The surface covered by the binder was largely helical and rich in glutamate, with a less acidic patch near the C-terminus. It belonged to a bacterial DUF2200 domain-containing protein, and the binder was an antibody Fv. All structures and binding outcomes described here were computed, not measured.

Target sequence: MHRLFTMSFATIYPLYVQKVERKGHTREELNEVLEWLTGFDEAALERHIAAGTTVQELFEDAQLNPNASLITGVICGIRVEEIEDPLMQKIRYMDKLVDELARGKKMTSILRAA

Starting design: VH: QVQLQESGPGLVKPSETLSLTCTVSGFSVYYSSFHWVRQAPGKGLEWLGVINYSGKANYNTPFTSRLTISVDTSKNQFSLKLSSVTAADTAVYYCARQYASYLKRWGQGTLVTVSS VL: EIVLTQSPDFQSVTPKEKVTITCRASQSVDDSLHWYQQKPDQSPKLLIKHAAFSVSGIPSRFSGSGSGTDFTLTINSLEAEDAATYYCQQYSSGYLTFGQGTKLEIK

Co-folded model of the target and the binder:
Amino acid sequence: MHRLFTMSFATIYPLYVQKVERKGHTREELNEVLEWLTGFDEAALERHIAAGTTVQELFEDAQLNPNASLITGVICGIRVEEIEDPLMQKIRYMDKLVDELARGKKMTSILRAA
Amino acid sequence: QVQLQESGPGLVKPSETLSLTCTVSGFSVYYSSFHWVRQAPGKGLEWLGVINYSGKANYNTPFTSRLTISVDTSKNQFSLKLSSVTAADTAVYYCARQYASYLKRWGQGTLVTVSS
Amino acid sequence: EIVLTQSPDFQSVTPKEKVTITCRASQSVDDSLHWYQQKPDQSPKLLIKHAAFSVSGIPSRFSGSGSGTDFTLTINSLEAEDAATYYCQQYSSGYLTFGQGTKLEIK
């Protein structure tokens, strides 16, 4: 079992905030990206952050955006579309989108549309 | 469901301080940035400022000397104080919650009249 | 400071017509340009986000386009309830700006 699966989202979320804010983007932009991916509304996302939900539990509760499969490319040395483990792929989708926001990609490109 | 409601006196005398509170329900003020926007009768929207979850505020340039925005996380509220008001400060005052880079949730607005 | 300039300030329009409103930014805002509708005695309502993305509950006759400095809000087949004032908005570097507004009235 990969150690990422049992990590608290409350531990990961501040690292994401720091990553996007260092590049001049906002916590609120990060939240829109996370909500798009997971299907959470703002209250549900807030609750998972506050409750210390594990990453595994987060994605068990999520309704993954149907366009998540349009997310491709490299993150952490791995092509996300080639990841076989479904939970690891969902985690890397999240990492990929956060990285795109930090790199200044347009929101209309990040939030995939068919 | 997230709701915002402005409260405060509807009438303020010239040279005094206008003080408003925005009460947030259904969401913690800790997790978002909140804005004050006003609209003078028959005029457009005028942004006043924003406060983020850490308590850092940015103010529209004409208001930097008169405006204070603050947050009280224990009451789930944020507040506006505008000092030295004149008739030009008569407006409907809105609080609004930031989503991404836009304002999706707005309060209903409260009219503040500055008059002798 | 980023200035948003809308055109026209005012337009008298006939129902069923296609209406366009423009917003020009003094410097690039990429796609971080949003549109609001405000009816008399109401709070502003978000119509379009990120220049072109639809908002839940907004009729499909409203659409947006543009990137960088030049943006357009389009109302296909105007309806009487669309008589309102429309604002564009940007937010960058901790500072928010509205356009001066465009008022639409029905002939």
């Amino acid at each position: 079992m990969h150690r990422l699966f049992t990590m608290s989202f409350a531990t990961i979320y501040p690292l994401y905030v720091q990553k996007v804010e260092r590049k001049g983007h906002t916590r609120e932009e990060l939240n829109e990206v996370l909500e798009w991916l997971t299907g959470f509304d703002e209250a549900a996302l807030e609750r998972h952050i506050a409750a210390g939900t594990t990453v595994q539990e987060l994605f068990e509760d999520a309704q993954l955006n149907p366009n998540a499969s349009l997310i491709t490319g490299v993150i952490c040395g791995i092509r996300v579309e080639e990841i076989e483990d479904p939970l690891m792929q969902k985690i890397r989708y999240m990492d990929k989108l956060v990285d795109e926001l930090a790199r200044g990609k347009k929101m209309t490109s990040i939030l995939r549309a068919a | 469901q997230v709701q915002l409601q402005e409260s405060g006196p509807g009438l303020v005398k010239p040279s005094e301080t206008l003080s408003l509170t925005c009460t947030v329900s259904g969401f913690s003020v800790y997790y978002s940035s909140f804005h004050w926007v006003r609209q003078a009768p028959g005029k457009g929207l005028e942004w006043l400022g924003v406060i983020n979850y850490s308590g850092k505020a940015n103010y529209n340039t004409p208001f930097t000397s008169r405006l204070t925005i603050s947050v009280d996380t224990s009451k789930n509220q944020f507040s506006l104080k505008l000092s030295s008001v004149t008739a030009a400060d008569t407006a409907v005052y809105y609080c609004a919650r930031q989503y991404a880079s836009y304002l999706k949730r707005w309060g209903q607005g409260t009219l503040v009249t500055v008059s002798s | 400071e980023i200035v948003l300039t809308q055109s026209p300030d005012f337009q008298s329009v006939t129902p069923k017509e296609k209406v366009t409103i423009t917003c020009r930014a003094s410097q690039s805002v990429d796609d971080s340009l949003h549109w609001y509708q405000q009816k008399p005695d109401q709070s502003p309502k978000l119509l379009i986000k990120h220049a072109a993305f639809s908002v839940s509950g907004i009729p499909s006759r409203f659409s947006g386009s543009g990137s960088g400095t030049d943006f357009t809000l389009t109302i296909n087949s105007l309806e009487a309830e669309d008589a309102a004032t429309y604002y564009c908005q940007q937010y960058s570097s901790g500072y928010l700006t509205f356009g001066q507004g465009t008022k639409l009235e029905i002939k």

Residues are numbered sequentially along each chain. Binder residues are marked heavy or light, and unmarked residues belong to the target. In the starting model, the heavy chain lay against R27, E28, E29, E32, E42 and E46, while the light chain shared E32 and covered K106, M107, T108 and L111. Each variant was compared with its parent, the best design up to that point.

## Heavy A100K and light D31V

Heavy A100, in CDR-H3, made a backbone-to-backbone hydrogen bond with E28 and rested against E29 and E32. Light D31, in CDR-L1, touched K106 and hydrogen-bonded to M107 and T108. The variant carrying heavy A100K and light D31V was built from the starting design and predicted to be by far the weaker binder, so it was discarded. No reliable complex emerged. Crowding by lysine or the loss of the aspartate's hydrogen bonds could have been responsible.

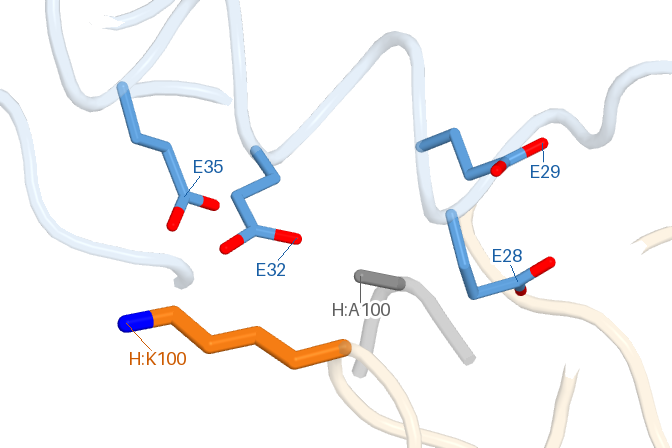
Heavy A100K, with the old side chain in gray, the new one in orange, and target residues E28, E29, E32 and E35 in blue. Throughout, dashed lines are the polar contacts of just the one model drawn; only those that persist from model to model count as bonds in the text.

## Heavy Y31F

Heavy Y31F removed the hydroxyl from a CDR-H1 tyrosine that lay against R27 and E46. The mutation was computed to be favorable for binding, and the variant became the parent. Phenylalanine retained only the E46 contact. The contacts did not explain the gain, although the hydroxyl had made no hydrogen bond to the target and may have been costly to desolvate.

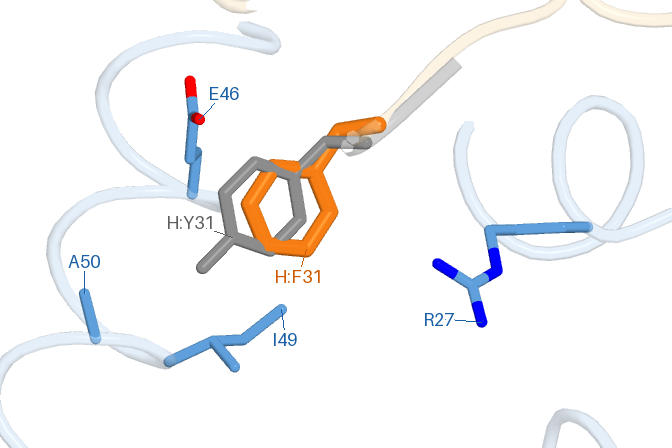
Heavy Y31F with target residues R27, E46, I49 and A50.

## Heavy R97L and light F53Y

Heavy R97L replaced a CDR-H3 arginine salt-bridged to E42, and light F53Y added a hydroxyl to a CDR-L2 ring resting on T108 and L111. According to the prediction, the pair made the binder no better or worse at holding the target, and the parent was kept. Leucine only grazed E42, whereas tyrosine kept the ring contacts and hydrogen-bonded to the backbone of T108 and L111. Heavy S32 also gained a hydrogen bond to E28. Gains and losses may have cancelled.

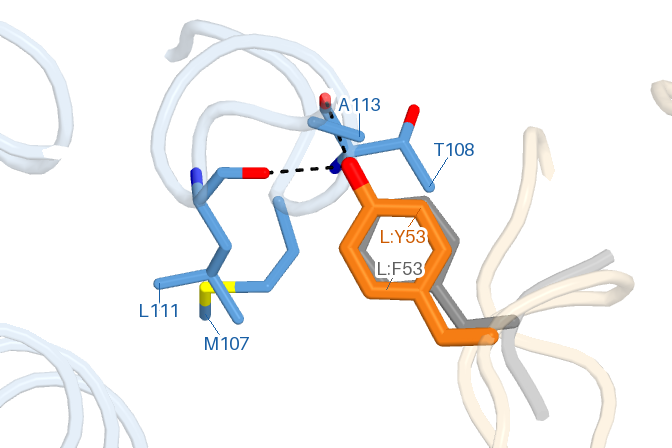
Light F53Y with target residues M107, T108, L111 and A113.

## Heavy F31S and Y53N

Heavy F31 contacted E46, while heavy Y53, in CDR-H2, lay along R27 and hydrogen-bonded to it and to E21. With heavy F31S and Y53N on the binder, predicted binding fell sharply, and the parent stood. The variant could not be placed on the target with confidence. Small polar side chains probably could not replace the packing of the rings, though neither mutation was tested alone.

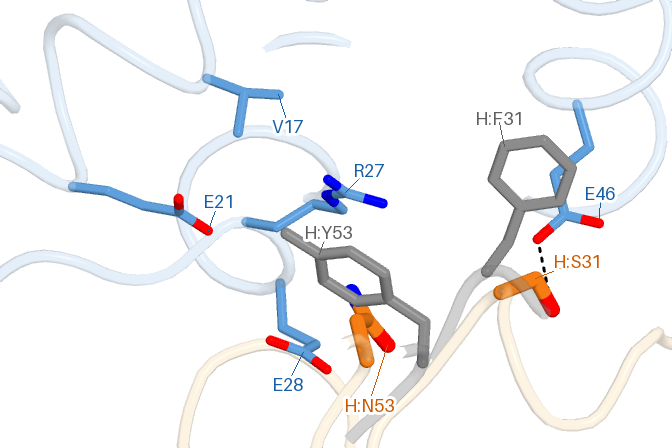
Heavy F31S and Y53N with target residues V17, E21, R27, E28 and E46.

## Light D31P

Light D31P replaced the aspartate that touched K106 and hydrogen-bonded to the backbone and side chain of T108. Carrying this mutation, the Fv was expected to bind far more weakly than the parent, which was retained. No dependable binding mode was found. Proline cannot reproduce the hydrogen bonds of a carboxylate, and its constrained backbone may also have distorted CDR-L1.

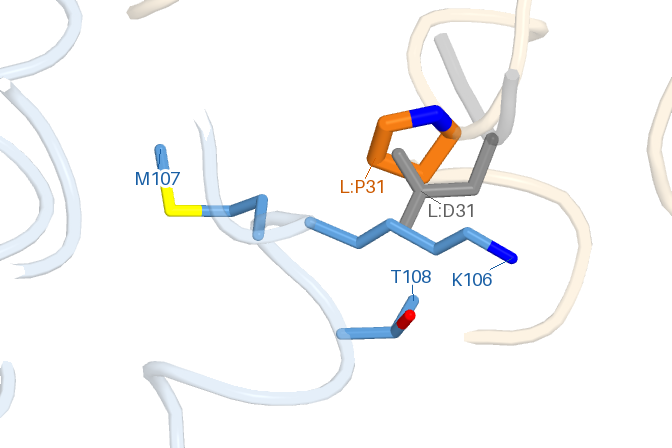
Light D31P with target residues K106, M107 and T108.

## Heavy Y30D

Heavy Y30, in CDR-H1, made only glancing contact with R27. Built from the parent, the heavy Y30D variant was predicted to be the stronger binder and was carried forward. The aspartate formed a backbone hydrogen bond with R27, although its charge lay near E46. Heavy F27 gained contact with A43, and heavy R97 lost its packing against E42. A small adjustment of the loop may have outweighed the repulsion.

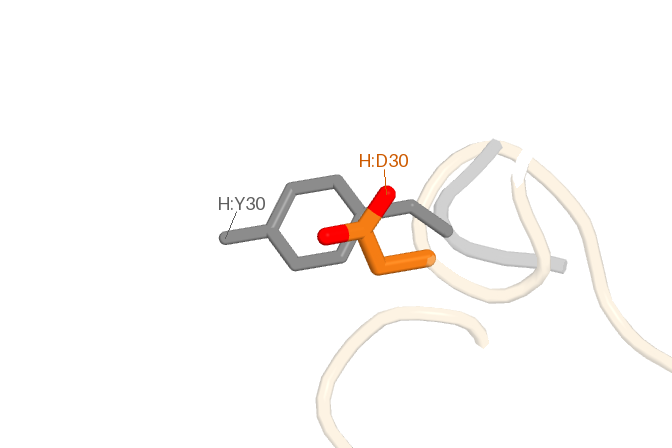
Heavy Y30D, with no target residue near enough to be drawn.

## Heavy S33D

Heavy S33D altered a CDR-H1 serine that hydrogen-bonded to E28 through both backbone and side chain. The mutation was computed to be strongly unfavorable for binding and was dropped. Aspartate preserved the backbone bond but set a carboxylate against E28 in place of the hydroxyl. This exchange of a donor for a like charge probably mattered more than the accompanying packing shifts at heavy F27, F31 and R97.

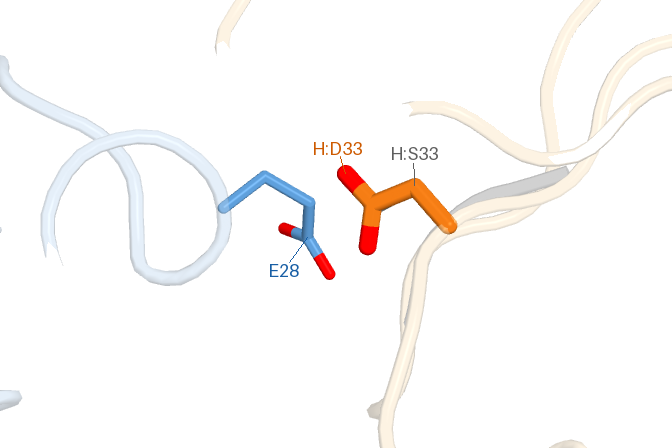
Heavy S33D with target residue E28.

## Heavy A100G

Heavy A100G removed the methyl group that rested against E29 and E32. According to the prediction, it left the binder about as good at holding the target, and the parent kept its alanine. Glycine lost that packing but maintained the backbone hydrogen bond with E28, suggesting that the main chain made the important contact here.

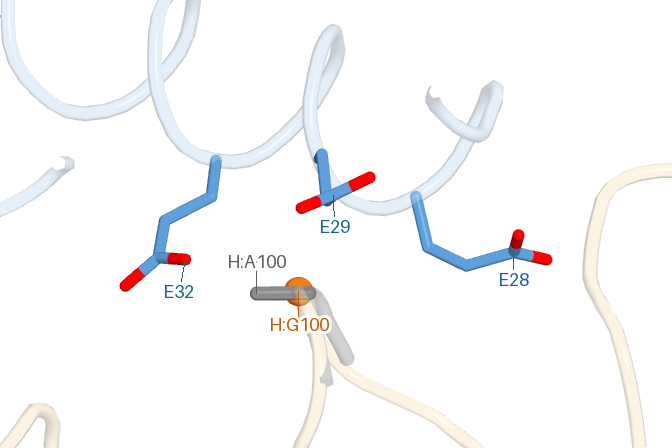
Heavy A100G with target residues E28, E29 and E32.

## Heavy A100R

Heavy A100R put a long, positive side chain where alanine met E28, E29 and E32. With it on the binder, modelled binding dropped far below that of the parent, which remained in place. No convincing complex was obtained. The surrounding glutamates offered complementary charge, but there was apparently no room for arginine where the backbones approached so closely.

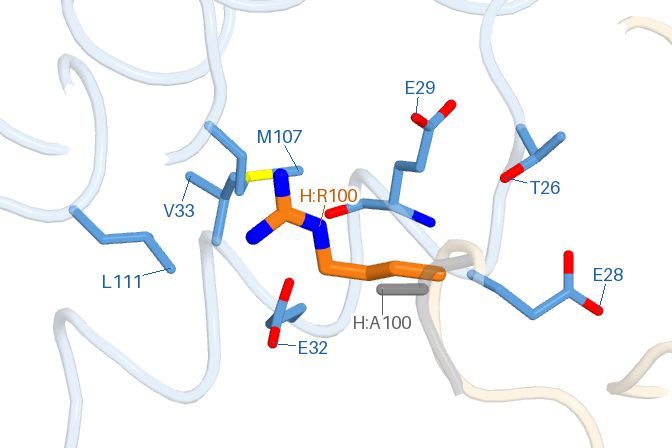
Heavy A100R laid onto the parent's pose, with target residues including E28, E29, E32 and M107.

## Heavy S33Y and light F53L

Heavy S33 hydrogen-bonded to E28, and light F53 covered T108 and L111. Carrying heavy S33Y and light F53L, the Fv was expected to be a much weaker binder than the parent and was set aside. Leucine kept the light-chain contacts, and heavy R97 regained packing against E42, but tyrosine leaned on E28 without any hydrogen bond. That loss was the likelier cause, although the mutations were not separated.

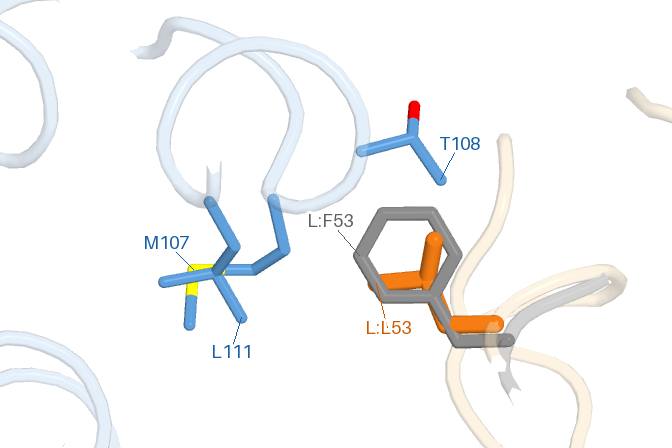
Light F53L with target residues M107, T108 and L111.

## Heavy A100L and light F53Y

Heavy A100L enlarged the alanine beside E28, E29 and E32, while light F53Y again modified the ring over T108 and L111. The resulting variant was predicted to be much the weaker binder, leaving the parent unchanged. Its position on the target was uncertain. Because light F53Y had been tolerated in another pairing, crowding by leucine seemed the more plausible explanation.

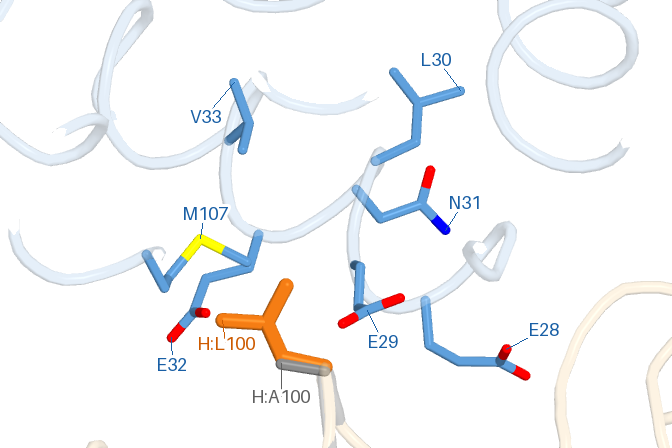
Heavy A100L laid onto the parent's pose, with target residues including E28, E29, N31 and E32.

## Heavy S33H and light H50W

Heavy S33H replaced the serine bonded to E28. Light H50W replaced a CDR-L2 histidine that hydrogen-bonded to E32 and touched M107. According to the prediction, these mutations made the binder far worse at holding the target, and neither was kept. The model gave no trustworthy contacts. Each mutation enlarged a hydrogen-bonding residue, so either might have disrupted a close polar fit.

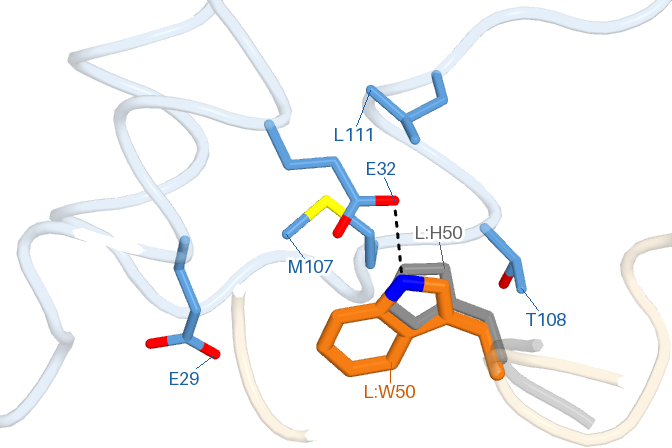
Light H50W with target residues E29, E32, M107, T108 and L111.

## Heavy Y102R and light D31V

Heavy Y102, in CDR-H3, lay against E32 and hydrogen-bonded to it, while light D31 engaged K106, M107 and T108. With heavy Y102R and light D31V on the binder, computed binding was far down, and the parent was retained. No reliable pose was found. Every variant lacking light D31 had fared similarly, which suggested a need for its carboxylate, but the arginine's share remained unknown.

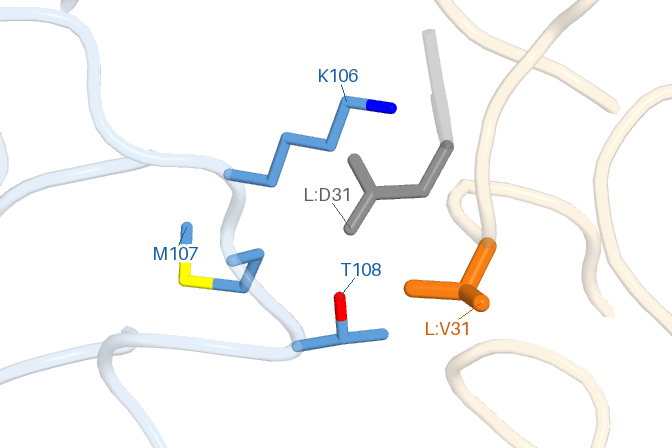
Light D31V with target residues K106, M107 and T108.

## Heavy F27D

Heavy F27, in CDR-H1, touched A43 in the parent. Carrying heavy F27D, the Fv was expected to bind about as well as before, and the mutation was not adopted. The new aspartate lay near E46, while heavy D30 no longer did. One repulsion may simply have replaced another, and the ring appeared to contribute little.

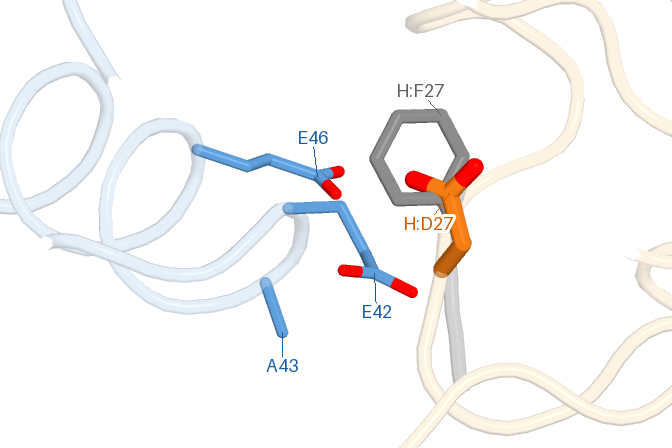
Heavy F27D with target residues E42, A43 and E46.

## Heavy Y99L and light A52I

Heavy Y99L replaced a CDR-H3 tyrosine resting on E42, and light A52I enlarged a CDR-L2 alanine with no consistent target contact. The pair was predicted to be favorable for binding and entered the parent. Leucine settled against N31, E32 and E35, and isoleucine reached T108. Heavy R97 and K104 gained salt bridges to E35, heavy R97 again lay against E42, and heavy F27 left A43. Added nonpolar packing and charge pairing may both have helped, but neither mutation could be credited alone.

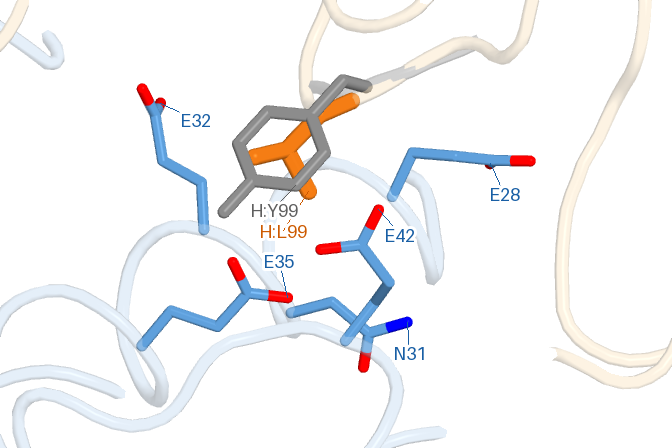
Heavy Y99L with target residues E28, N31, E32, E35 and E42.

## Heavy S33R and A100H

Heavy S33R and A100H enlarged two small residues that both hydrogen-bonded to E28. According to the prediction, they made the binder much worse at holding the target, and the variant was discarded. It had no well-defined placement. As with earlier substitutions at these positions, bulk probably prevented a close approach to E28, whatever attraction the arginine offered.

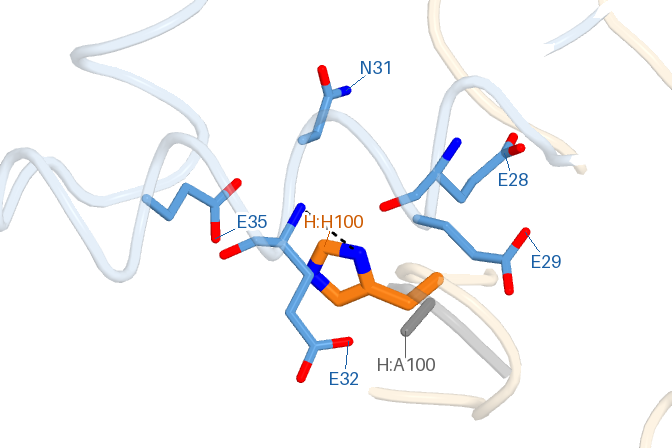
Heavy A100H with target residues E28, E29, N31, E32 and E35.

## Heavy Y53S and A100G

Heavy Y53 hydrogen-bonded to E21 and lay against R27 and E28, while heavy A100 still met E28, E29 and E32. With heavy Y53S and A100G on the binder, predicted binding rose above that of the parent, and both were kept. Serine only brushed R27, glycine preserved the backbone bond with E28, and heavy K104 lost a salt bridge to E42. These contacts did not account for the gain. Glycine alone had been neutral in an earlier parent, hinting at a role for serine or for the combination.

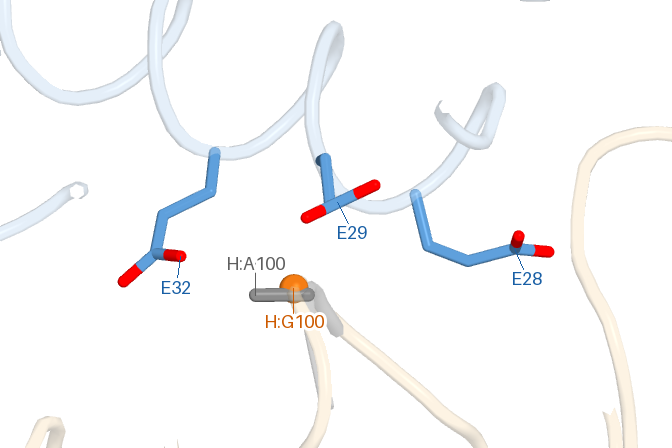
Heavy A100G with target residues E28, E29 and E32.

## The resulting design and the target's preferences

This last variant was the best overall and was predicted to bind far better than the starting design. It carried heavy Y30D, Y31F, Y53S, Y99L and A100G, together with light A52I.

Final design: VH: QVQLQESGPGLVKPSETLSLTCTVSGFSVDFSSFHWVRQAPGKGLEWLGVINSSGKANYNTPFTSRLTISVDTSKNQFSLKLSSVTAADTAVYYCARQLGSYLKRWGQGTLVTVSS VL: EIVLTQSPDFQSVTPKEKVTITCRASQSVDDSLHWYQQKPDQSPKLLIKHAIFSVSGIPSRFSGSGSGTDFTLTINSLEAEDAATYYCQQYSSGYLTFGQGTKLEIK

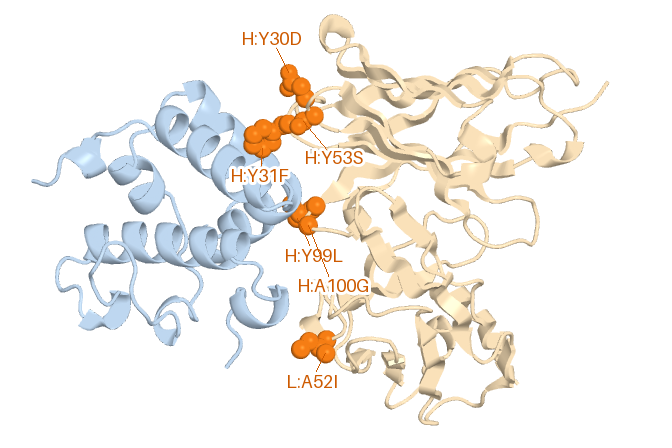
The final complex, with the target in pale blue, the binder in pale orange, and side chains that differ from the start as orange spheres.

The predictions favored a close, hydrogen-bonded fit around E28, with serine at heavy 33 and alanine or glycine at heavy 100. They also favored aspartate at light 31, bonded to T108. Heavy Y102, light H50 and light K49 supplied donors and positive charge to E32, although their individual contributions were not isolated. Around this polar core, the preferred designs placed nonpolar side chains: phenylalanine at heavy 31 against E46 and, tested only as a pair, leucine at heavy 99 along N31, E32 and E35 with isoleucine at light 52 against T108.

Other positions allowed more freedom. Heavy 30 favored aspartate over tyrosine, heavy 27 tolerated losing its ring, and heavy 53 accepted serine alongside heavy G100. The salt bridge from heavy R97 to E42 was dispensable, at least in the presence of light F53Y.

The predictions argued against bulk at heavy 33 or 100, negative charge at heavy 33, removal of light D31, and making heavy 31 and 53 small and polar together. Although the surface was acidic, every variant that introduced lysine or arginine was predicted to bind far worse, suggesting that complementary charge could not make up for a poor fit at the positions tried.